The binder covers a patch of D-aminoacyl-tRNA deacylase from Deinococcus geothermalis where two helices lie beside a set of β-strands. The helices present a tryptophan, small alanines and several charged side chains. The binder is a nanobody (VHH), with three variable loops, CDR1 to CDR3, on a conserved framework.

Target sequence: MRAVLQRVTRATCTVEGRVTGATGPGLLILLGVAPEDTPETAWRLAAKIVKLRVFADETGRMNRSVQDIGGGILSISQFTLYADTRRGNRPGFSGAAAPEHARALYAEFNAALRAQGVAVGEGVFGAHMMLDLTNDGPVTLFLDTAES

Starting nanobody: EVQLVESGGGLVQPGGSLTLSCAASGFTVRGSFMAWYRQAPGKKRELVAGISSAGSIYYMDSVKGRFTISRDNAKNSVYLQMNSLRAEDTAVYYCATFEPSPDYPGAINNKYLLWGQGTLVTVSS

Backbone model:
């Protein structure tokens, strides 16, 4: 399972001109699902993400988590995090899970984030989504559960 | 009306065991997210163990291998078996589920947790 995390002051997802999910101060998460991923993979990653200290404390050091600031998450399914560009300029996505497995694990991941006490906005799985965000920093992290 | 009633808390020595029970009414535990949370004095409530709606089981790292969550669909109940208890496990333990709502494509999307009243576990010599 791969995640791109962006620290945001705000993020919004729209589909066909309608807001599907939003957050204020917190994280935008782009989530990719691999074929070998399990519900446990999703729950472990969610527990890690909500504890990551990427928000400033009173001294300006990154000592606070999204939980500590009472922040929200906008969670977006993104299979293209499994892009393979090593064989030319057209990306391959054979490392990504089939749509049904990816949909199920995206739902598990969002449930796991909410179970950690974080408000979660969602996109629409498989839709053409427009994301509007302000990255605060910038701060961008890449997480891959295969490397832990 | 959805209700969750915890029981089985008490005083136990370090290394001891307790079984917590959560009786659910107003919905079925089969196919529902069910979880145990705990809150120590002066600390935030934290997820201890959960069963997802798909039946997958999660444990927080500090309790993995010591605690076991289980579900009895016939009794509409969820249990937390706590073994090898430590002083740091002292807390009020809460059973929780997501508020029932219809599944609906494109629904915007805040699910709220519903809590029981809690049961106190004290681990002390």
């Amino acid at each position: 399972m791969r995640a791109v995390l962006q620290r945001v002051t705000r993020a919004t997802c729209t589909v066909e001109g309608r807001v599907t999910g939003a957050t204020g101060p917190g994280l935008l998460i782009l989530l990719g699902v691999a074929p070998e991923d399990t519900p446990e993979t999703a729950w472990r990653l969610a527990a890690k993400i909500v504890k990551l200290r990427v928000f400033a404390d009173e001294t300006g050091r990154m000592n606070r988590s999204v939980q500590d600031i009472g922040g929200g998450i906008l969670s977006i399914s993104q299979f293209t995090l499994y892009a393979d560009t090593r064989r030319g300029n057209r990306p391959g996505f054979s490392g990504a899970a089939a749509p049904e497995h990816a949909r199920a694990l995206y739902a598990e991941f969002n449930a796991a984030l909410r179970a950690q006490g974080v408000a979660v906005g969602e996109g629409v799985f498989g839709a053409h989504m427009m994301l509007d965000l302000t990255n605060d920093g910038p701060v961008t992290l890449f997480l891959d559960t295969a490397e832990s | 009306e959805v209700q969750l009633v915890e029981s089985g808390g008490g005083l136990v020595q370090p290394g001891g065991s307790l079984t917590l029970s959560c009786a659910a009414s107003g919905f079925t535990v089969r196919g529902s997210f069910m979880a145990w949370y705990r809150q120590a004095p002066g600390k935030k409530r934290e997820l201890v163990a959960g069963i997802s709606s798909a039946g997958s089981i999660y444990y927080m790292d500090s309790v993995k291998g010591r605690f076991t969550i289980s579900r009895d669909n016939a009794k509409n109940s969820v249990y937390l078996q706590m073994n090898s208890l430590r002083a740091e496990d002292t807390a009020v333990y809460y059973c929780a589920t997501f508020e029932p709502s219809p599944d609906y494509p494109g629904a915007i999307n805040n699910k709220y947790l519903l809590w029981g009243q809690g049961t106190l576990v004290t681990v002390s010599s």

Every structure and outcome here is computed, and none is measured. Residues are numbered sequentially along each chain, without an antibody numbering scheme.

At the start, binder F33, L47, S52 and Y58 gather around target W43. Binder F98 rests on target A111 and R114, and binder K44 and K64 form salt bridges with target D68 and E40. Each mutant edits the binder and is compared with the parent sequence, the best design up to that point.

## Mutant 1: I108→R and Y112→K

With I108→R and Y112→K, both in CDR3, predicted affinity increases. I108 only grazes target V19 and T20, whereas R108 hydrogen-bonds through its backbone to target R114. Position 112 has no stable contact before or after. A backbone bond does not require arginine, and neither edit is tested alone, so the credit cannot be assigned. Both enter the parent sequence.

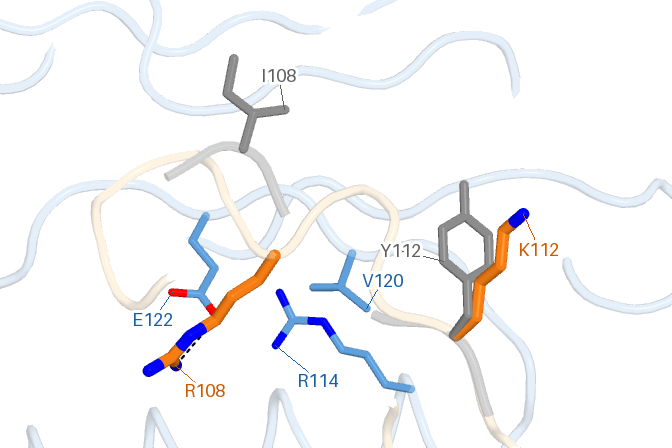
I108→R and Y112→K near target R114, V120 and E122, with the old binder overlaid on the new pose (old side chains gray, new ones orange, target residues blue). Here and below, any dashes link polar atoms that lie close in one sampled model; the description keeps to bonds found in a majority of the models.

## Mutant 2: K111→Y

The CDR3 edit K111→Y gives a better predicted binder. Like the lysine, Y111 lies against target R114, but its backbone also hydrogen-bonds to that arginine and to the backbone of target V120. The pose moves: binder Y58 gains contacts with target P39 and E108, while binder K44 and K64 lose their salt bridges. The ring may seat the loop where its main chain can pair with the target strand. Y111 is carried forward.

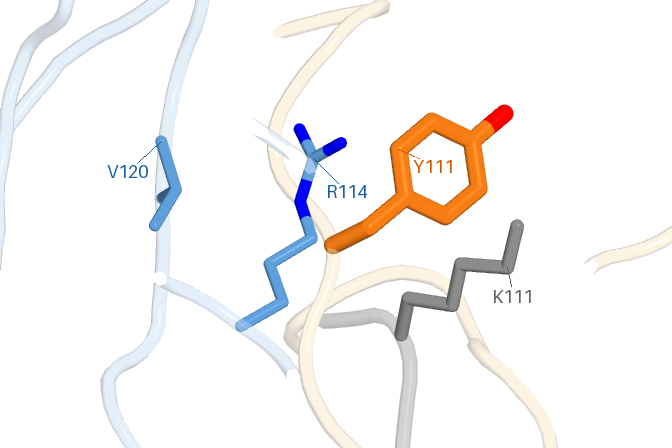
K111→Y beside target R114 and V120.

## Mutant 3: R108→P and Y111→G

Combining R108→P with Y111→G ranks worse. In the parent sequence, R108 now sits near the like charge of target R18. Proline removes that pairing but makes no lasting contact. Glycine only brushes target R114, and the hydrogen bonds of Y111 disappear as the binder shifts. Both edits alter backbone flexibility, so either could disturb the loop.

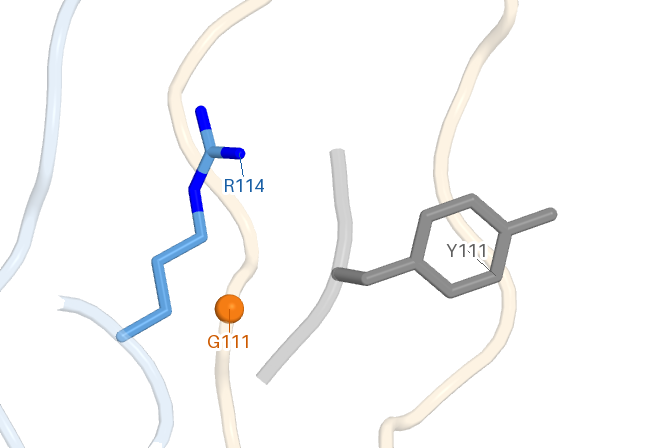
Y111→G beside target R114, with the old binder overlaid on the new pose.

## Mutant 4: R108→Q

R108→Q alone leaves predicted affinity about the same. Glutamine removes the positive charge near target R18 and pairs its backbone with those of target V19 and T20. Elsewhere, binder Y58 loses packing against target P39 and W43 and its bond to target E108. Gains and losses may cancel, and the parent sequence keeps R108.

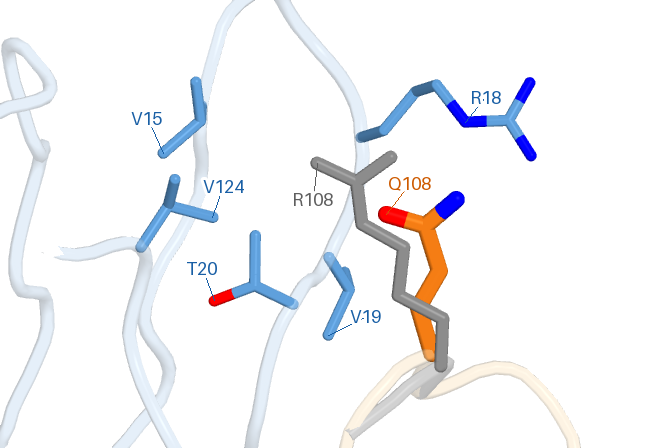
R108→Q with target R18, V19 and T20.

## Mutant 5: R108→S and Y111→N

R108→S with Y111→N is disfavored by the calculation. Serine ends the like-charge pairing with target R18 but only skims the strands around target T20 and G121. N111 still touches target R114, without the backbone bonds of the tyrosine. In the altered pose, binder Y104 also loses its packing against target A22, suggesting a more loosely seated CDR3.

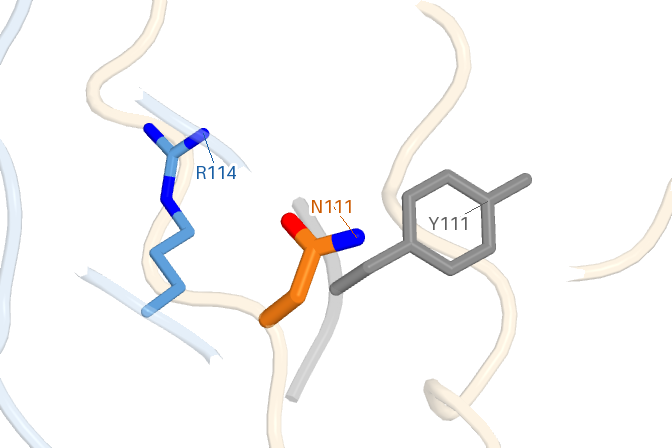
Y111→N beside target R114, with the old binder overlaid on the new pose.

## Mutant 6: Y104→F and G106→L

After the CDR3 edits Y104→F and G106→L, predicted affinity decreases sharply. Y104 lies on target A22 and T23 and hydrogen-bonds to the backbone of target G24, while G106 grazes target V19. Neither replacement holds a contact, and the binder moves. Phenylalanine lacks the tyrosine hydroxyl, and leucine may forbid a turn that glycine allows, but these effects are not separated here.

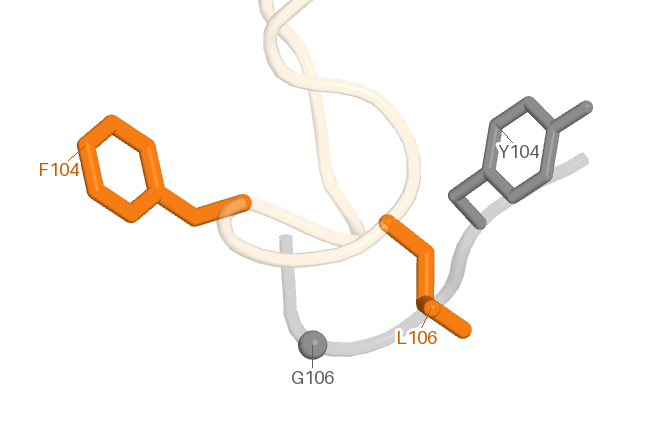
Y104→F and G106→L, with the old binder overlaid on the new pose and no target residue near enough to draw.

## Mutant 7: F98→L and R108→I

F98→L and R108→I together make a far poorer predicted binder. The first replaces the CDR3 ring that covers target A111 and R114. The second restores the starting isoleucine in place of the arginine near target R18. The mutant cannot be placed reliably on the target, so there are no new contacts to explain the drop.

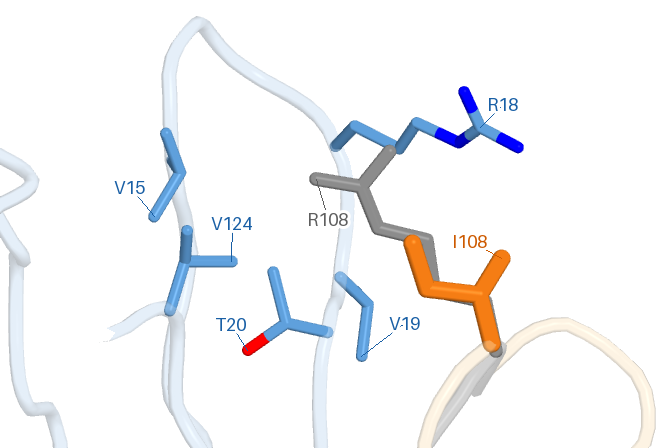
R108→I with target R18, V19 and T20.

## Mutant 8: Y104→D and Y111→N

The pair Y104→D and Y111→N ranks about level with the parent sequence, which stays unchanged. D104 gives up the tyrosine's contacts with target A22, T23 and G24. In a shifted pose, N111 packs against target R114 and A119, and its side chain takes over hydrogen bonding to target R114 and V120. Binder K44, D61 and K64 gain salt bridges to target D68, R44 and E40, which may compensate. Neither tyrosine is therefore indispensable in these predictions.

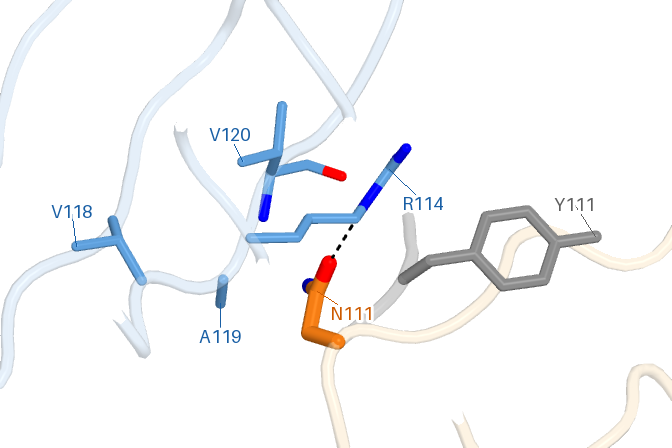
Y111→N among target R114, V118, A119 and V120.

## Mutant 9: F98→I

The single edit F98→I ranks far worse. Phenylalanine lies across target A111 and R114, whereas the isoleucine mutant has no trustworthy pose. This time the loss belongs to position 98 alone. A flat ring plausibly covers an alanine and the long arm of an arginine better than a shorter, branched side chain does, which also fits mutant 7.

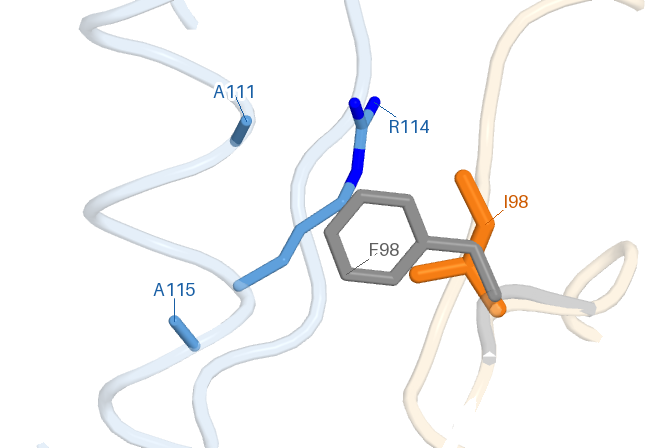
F98→I facing target A111, R114 and A115.

## Mutant 10: Y58→R and R108→Q

Y58→R in CDR2, together with R108→Q, is favored by the calculation. Y58 packs against target P39 and W43 and hydrogen-bonds to target W43 and E108. R58 keeps packing on the tryptophan and forms a salt bridge with target E40, making use of both its long arm and its charged tip. Q108 again trades the like charge near target R18 for backbone bonds to target V19 and T20.

A few contacts lapse, including the bond from binder S52 to target E108. Because R108→Q alone changes little, R58 is the likely source of the gain. Both edits join the parent sequence.

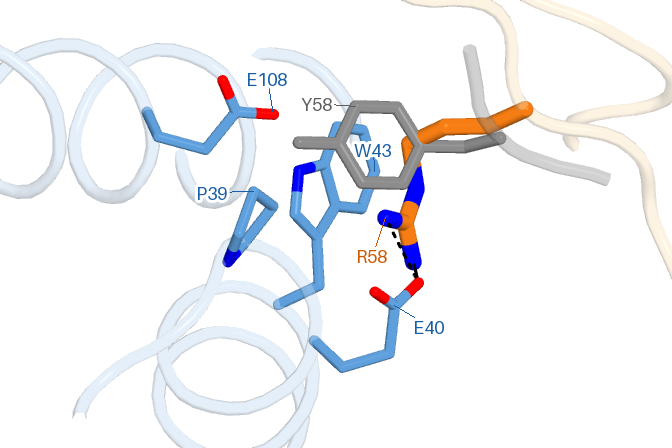
Y58→R with target P39, E40, W43 and E108.

## Mutant 11: Y104→N and N110→V

With Y104→N and N110→V, predicted affinity decreases greatly. In the parent sequence, Y104 contacts target A22 to G24, while N110, also in CDR3, hydrogen-bonds to the backbone of target A22 and rests on target G121. Valine has no polar side-chain group for that bond. No reliable pose emerges, so this explanation remains a guess.

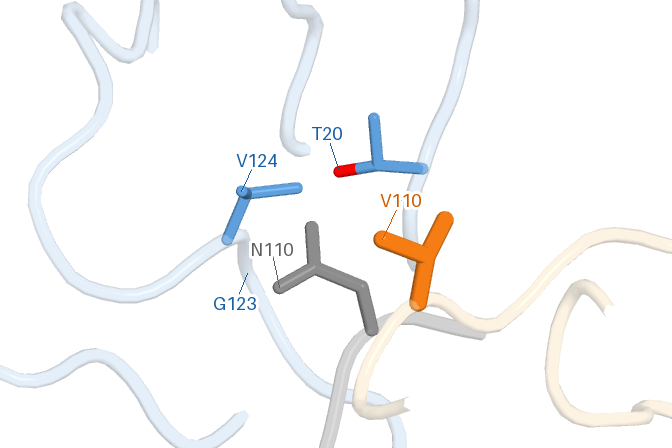
N110→V near target T20, G123 and V124, with the old binder overlaid on the new pose.

## Mutant 12: Q108→R

The reversal Q108→R makes no appreciable difference to the ranking. Arginine keeps the backbone bonds to target V19 and T20 and packs against target R18 despite their shared charge. Since those bonds use the main chain, either side chain can apparently serve. This supports R58 as the useful edit in mutant 10. The parent sequence retains Q108.

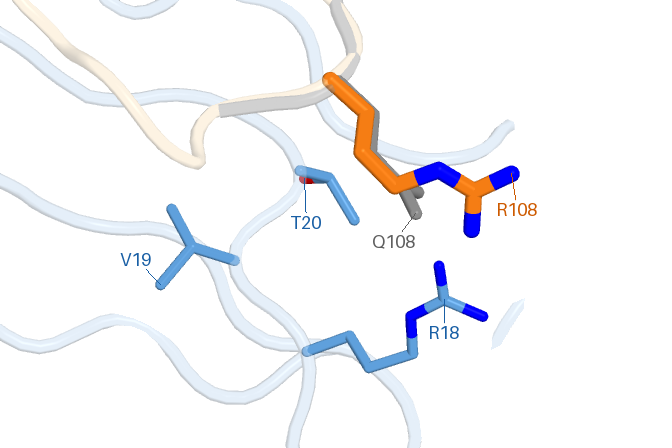
Q108→R alongside target R18, V19 and T20.

## Mutant 13: R58→Y and Y111→K

Restoring two starting residues, R58→Y and Y111→K, yields a much poorer predicted binder. The edits remove the arginine that bridges to target E40 and the tyrosine that engages target R114 and V120, and no dependable pose remains. The direction agrees with mutants 2 and 10, though contacts cannot explain the size of the fall.

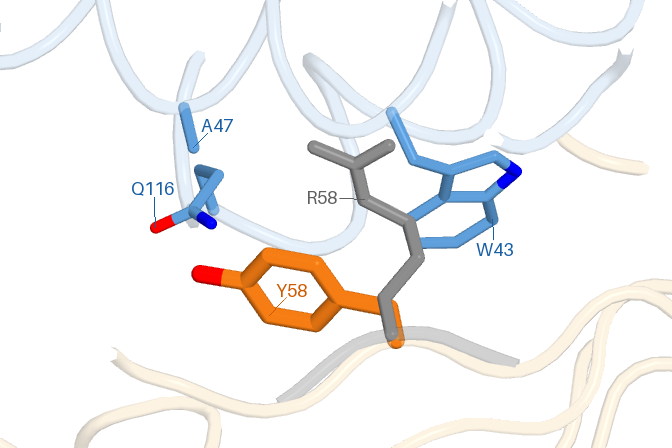
R58→Y near target W43, A47 and Q116, with the old binder overlaid on the new pose.

## Mutant 14: R58→M and F98→W

R58→M plus F98→W is strongly disfavored by the calculation. Methionine is long like arginine but cannot form a salt bridge with target E40. Tryptophan is aromatic but may be too bulky for the place F98 occupies on target A111 and R114. With the binder's placement uncertain, neither idea can be checked.

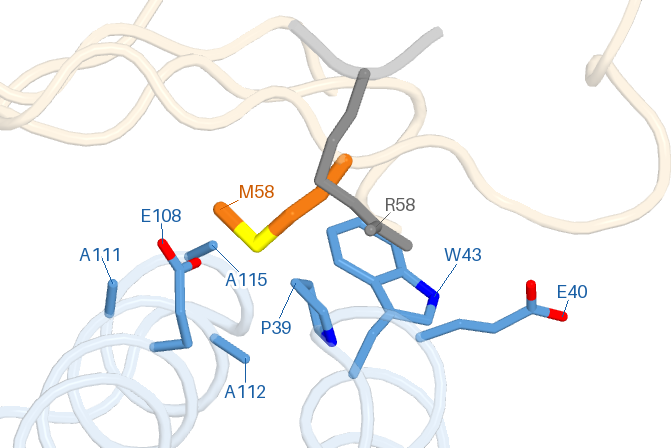
R58→M with target residues including P39, E40, W43 and E108.

## Mutant 15: A107→G and Q108→S

The neighboring CDR3 edits A107→G and Q108→S rank much worse. In the parent sequence, A107 sits against target G21 and Q108 pairs with the backbone of target V19 and T20. The mutant has no credible pose. Losing the alanine methyl could remove packing and loosen the loop, although the serine may also contribute.

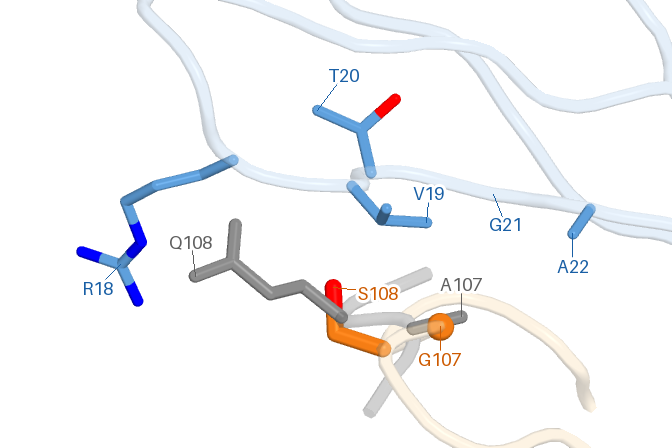
A107→G and Q108→S along target R18 to A22.

## Mutant 16: R58→F and N110→D

When R58→F accompanies N110→D, predicted affinity decreases steeply. Phenylalanine offers no charge to target E40. Aspartate resembles asparagine in shape but lacks its hydrogen-bond donor, which may be needed at the backbone of target A22. These are chemical inferences, since the modelled complex is too uncertain to show new contacts.

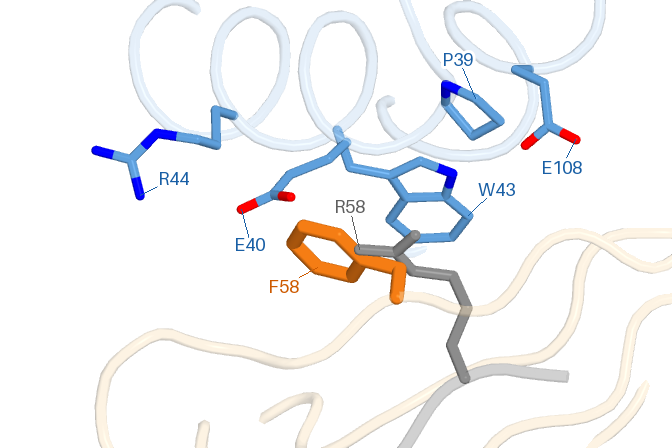
R58→F with target P39, E40, W43, R44 and E108.

## Mutant 17: A107→E and N110→M

A107→E with N110→M produces a far poorer predicted binder. The original residues lie against target G21 and G121 respectively, where the lack of a side chain permits a close approach. Longer replacements may not fit, and methionine cannot reproduce the amide's bond to target A22. No convincing pose is found, and neither edit is kept.

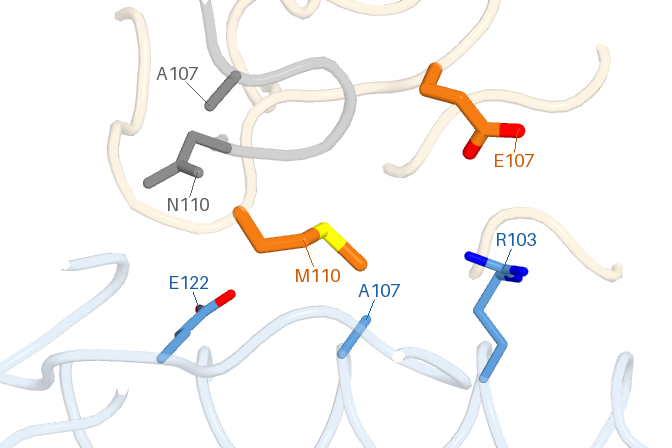
Binder edits A107→E and N110→M near the target's R103, A107 and E122, with the old binder overlaid on the new pose.

## The resulting design

The best design overall is mutant 10, which differs from the start by Y58→R, I108→Q, K111→Y and Y112→K. It ranks far better than the starting nanobody, and its interface is predicted with moderate confidence.

Final nanobody: EVQLVESGGGLVQPGGSLTLSCAASGFTVRGSFMAWYRQAPGKKRELVAGISSAGSIRYMDSVKGRFTISRDNAKNSVYLQMNSLRAEDTAVYYCATFEPSPDYPGAQNNYKLLWGQGTLVTVSS

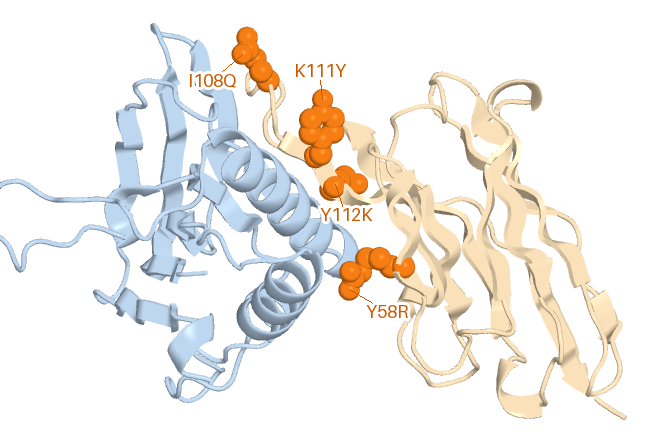
The whole final complex, with the target pale blue, the binder pale orange and the side chains that differ from the start as orange spheres.

## What the target wants

On the target's helices, the predictions favor arginine at binder position 58, reaching target E40 while lying on W43, and phenylalanine at binder position 98, over target A111 and R114. Binder L47 and Y37 add framework contacts to target W43 and A115. Tyrosine is preferred to lysine at binder position 111, where it links target R114 to the strand at V120.

Along the strands, the predictions favor a CDR3 that pairs backbone with backbone: binder Q108 with target V19 and T20, and binder N109 with target T20 and E122. Position 108 accepts glutamine or arginine. The binder's small A107, amide-bearing N110 and aromatic Y104 are sensible to keep, although they are edited only in pairs and one mutant tolerates losing Y104.

The clearest edit to avoid is isoleucine at binder position 98, and mutants with leucine or tryptophan there also fare badly. The calculation likewise disfavors the combinations that add bulk at binder positions 106 or 107, put glycine at 107 or 111, or remove the amide at 110. Salt bridges from the framework are a poor guide, since they also appear in mutants that rank worse.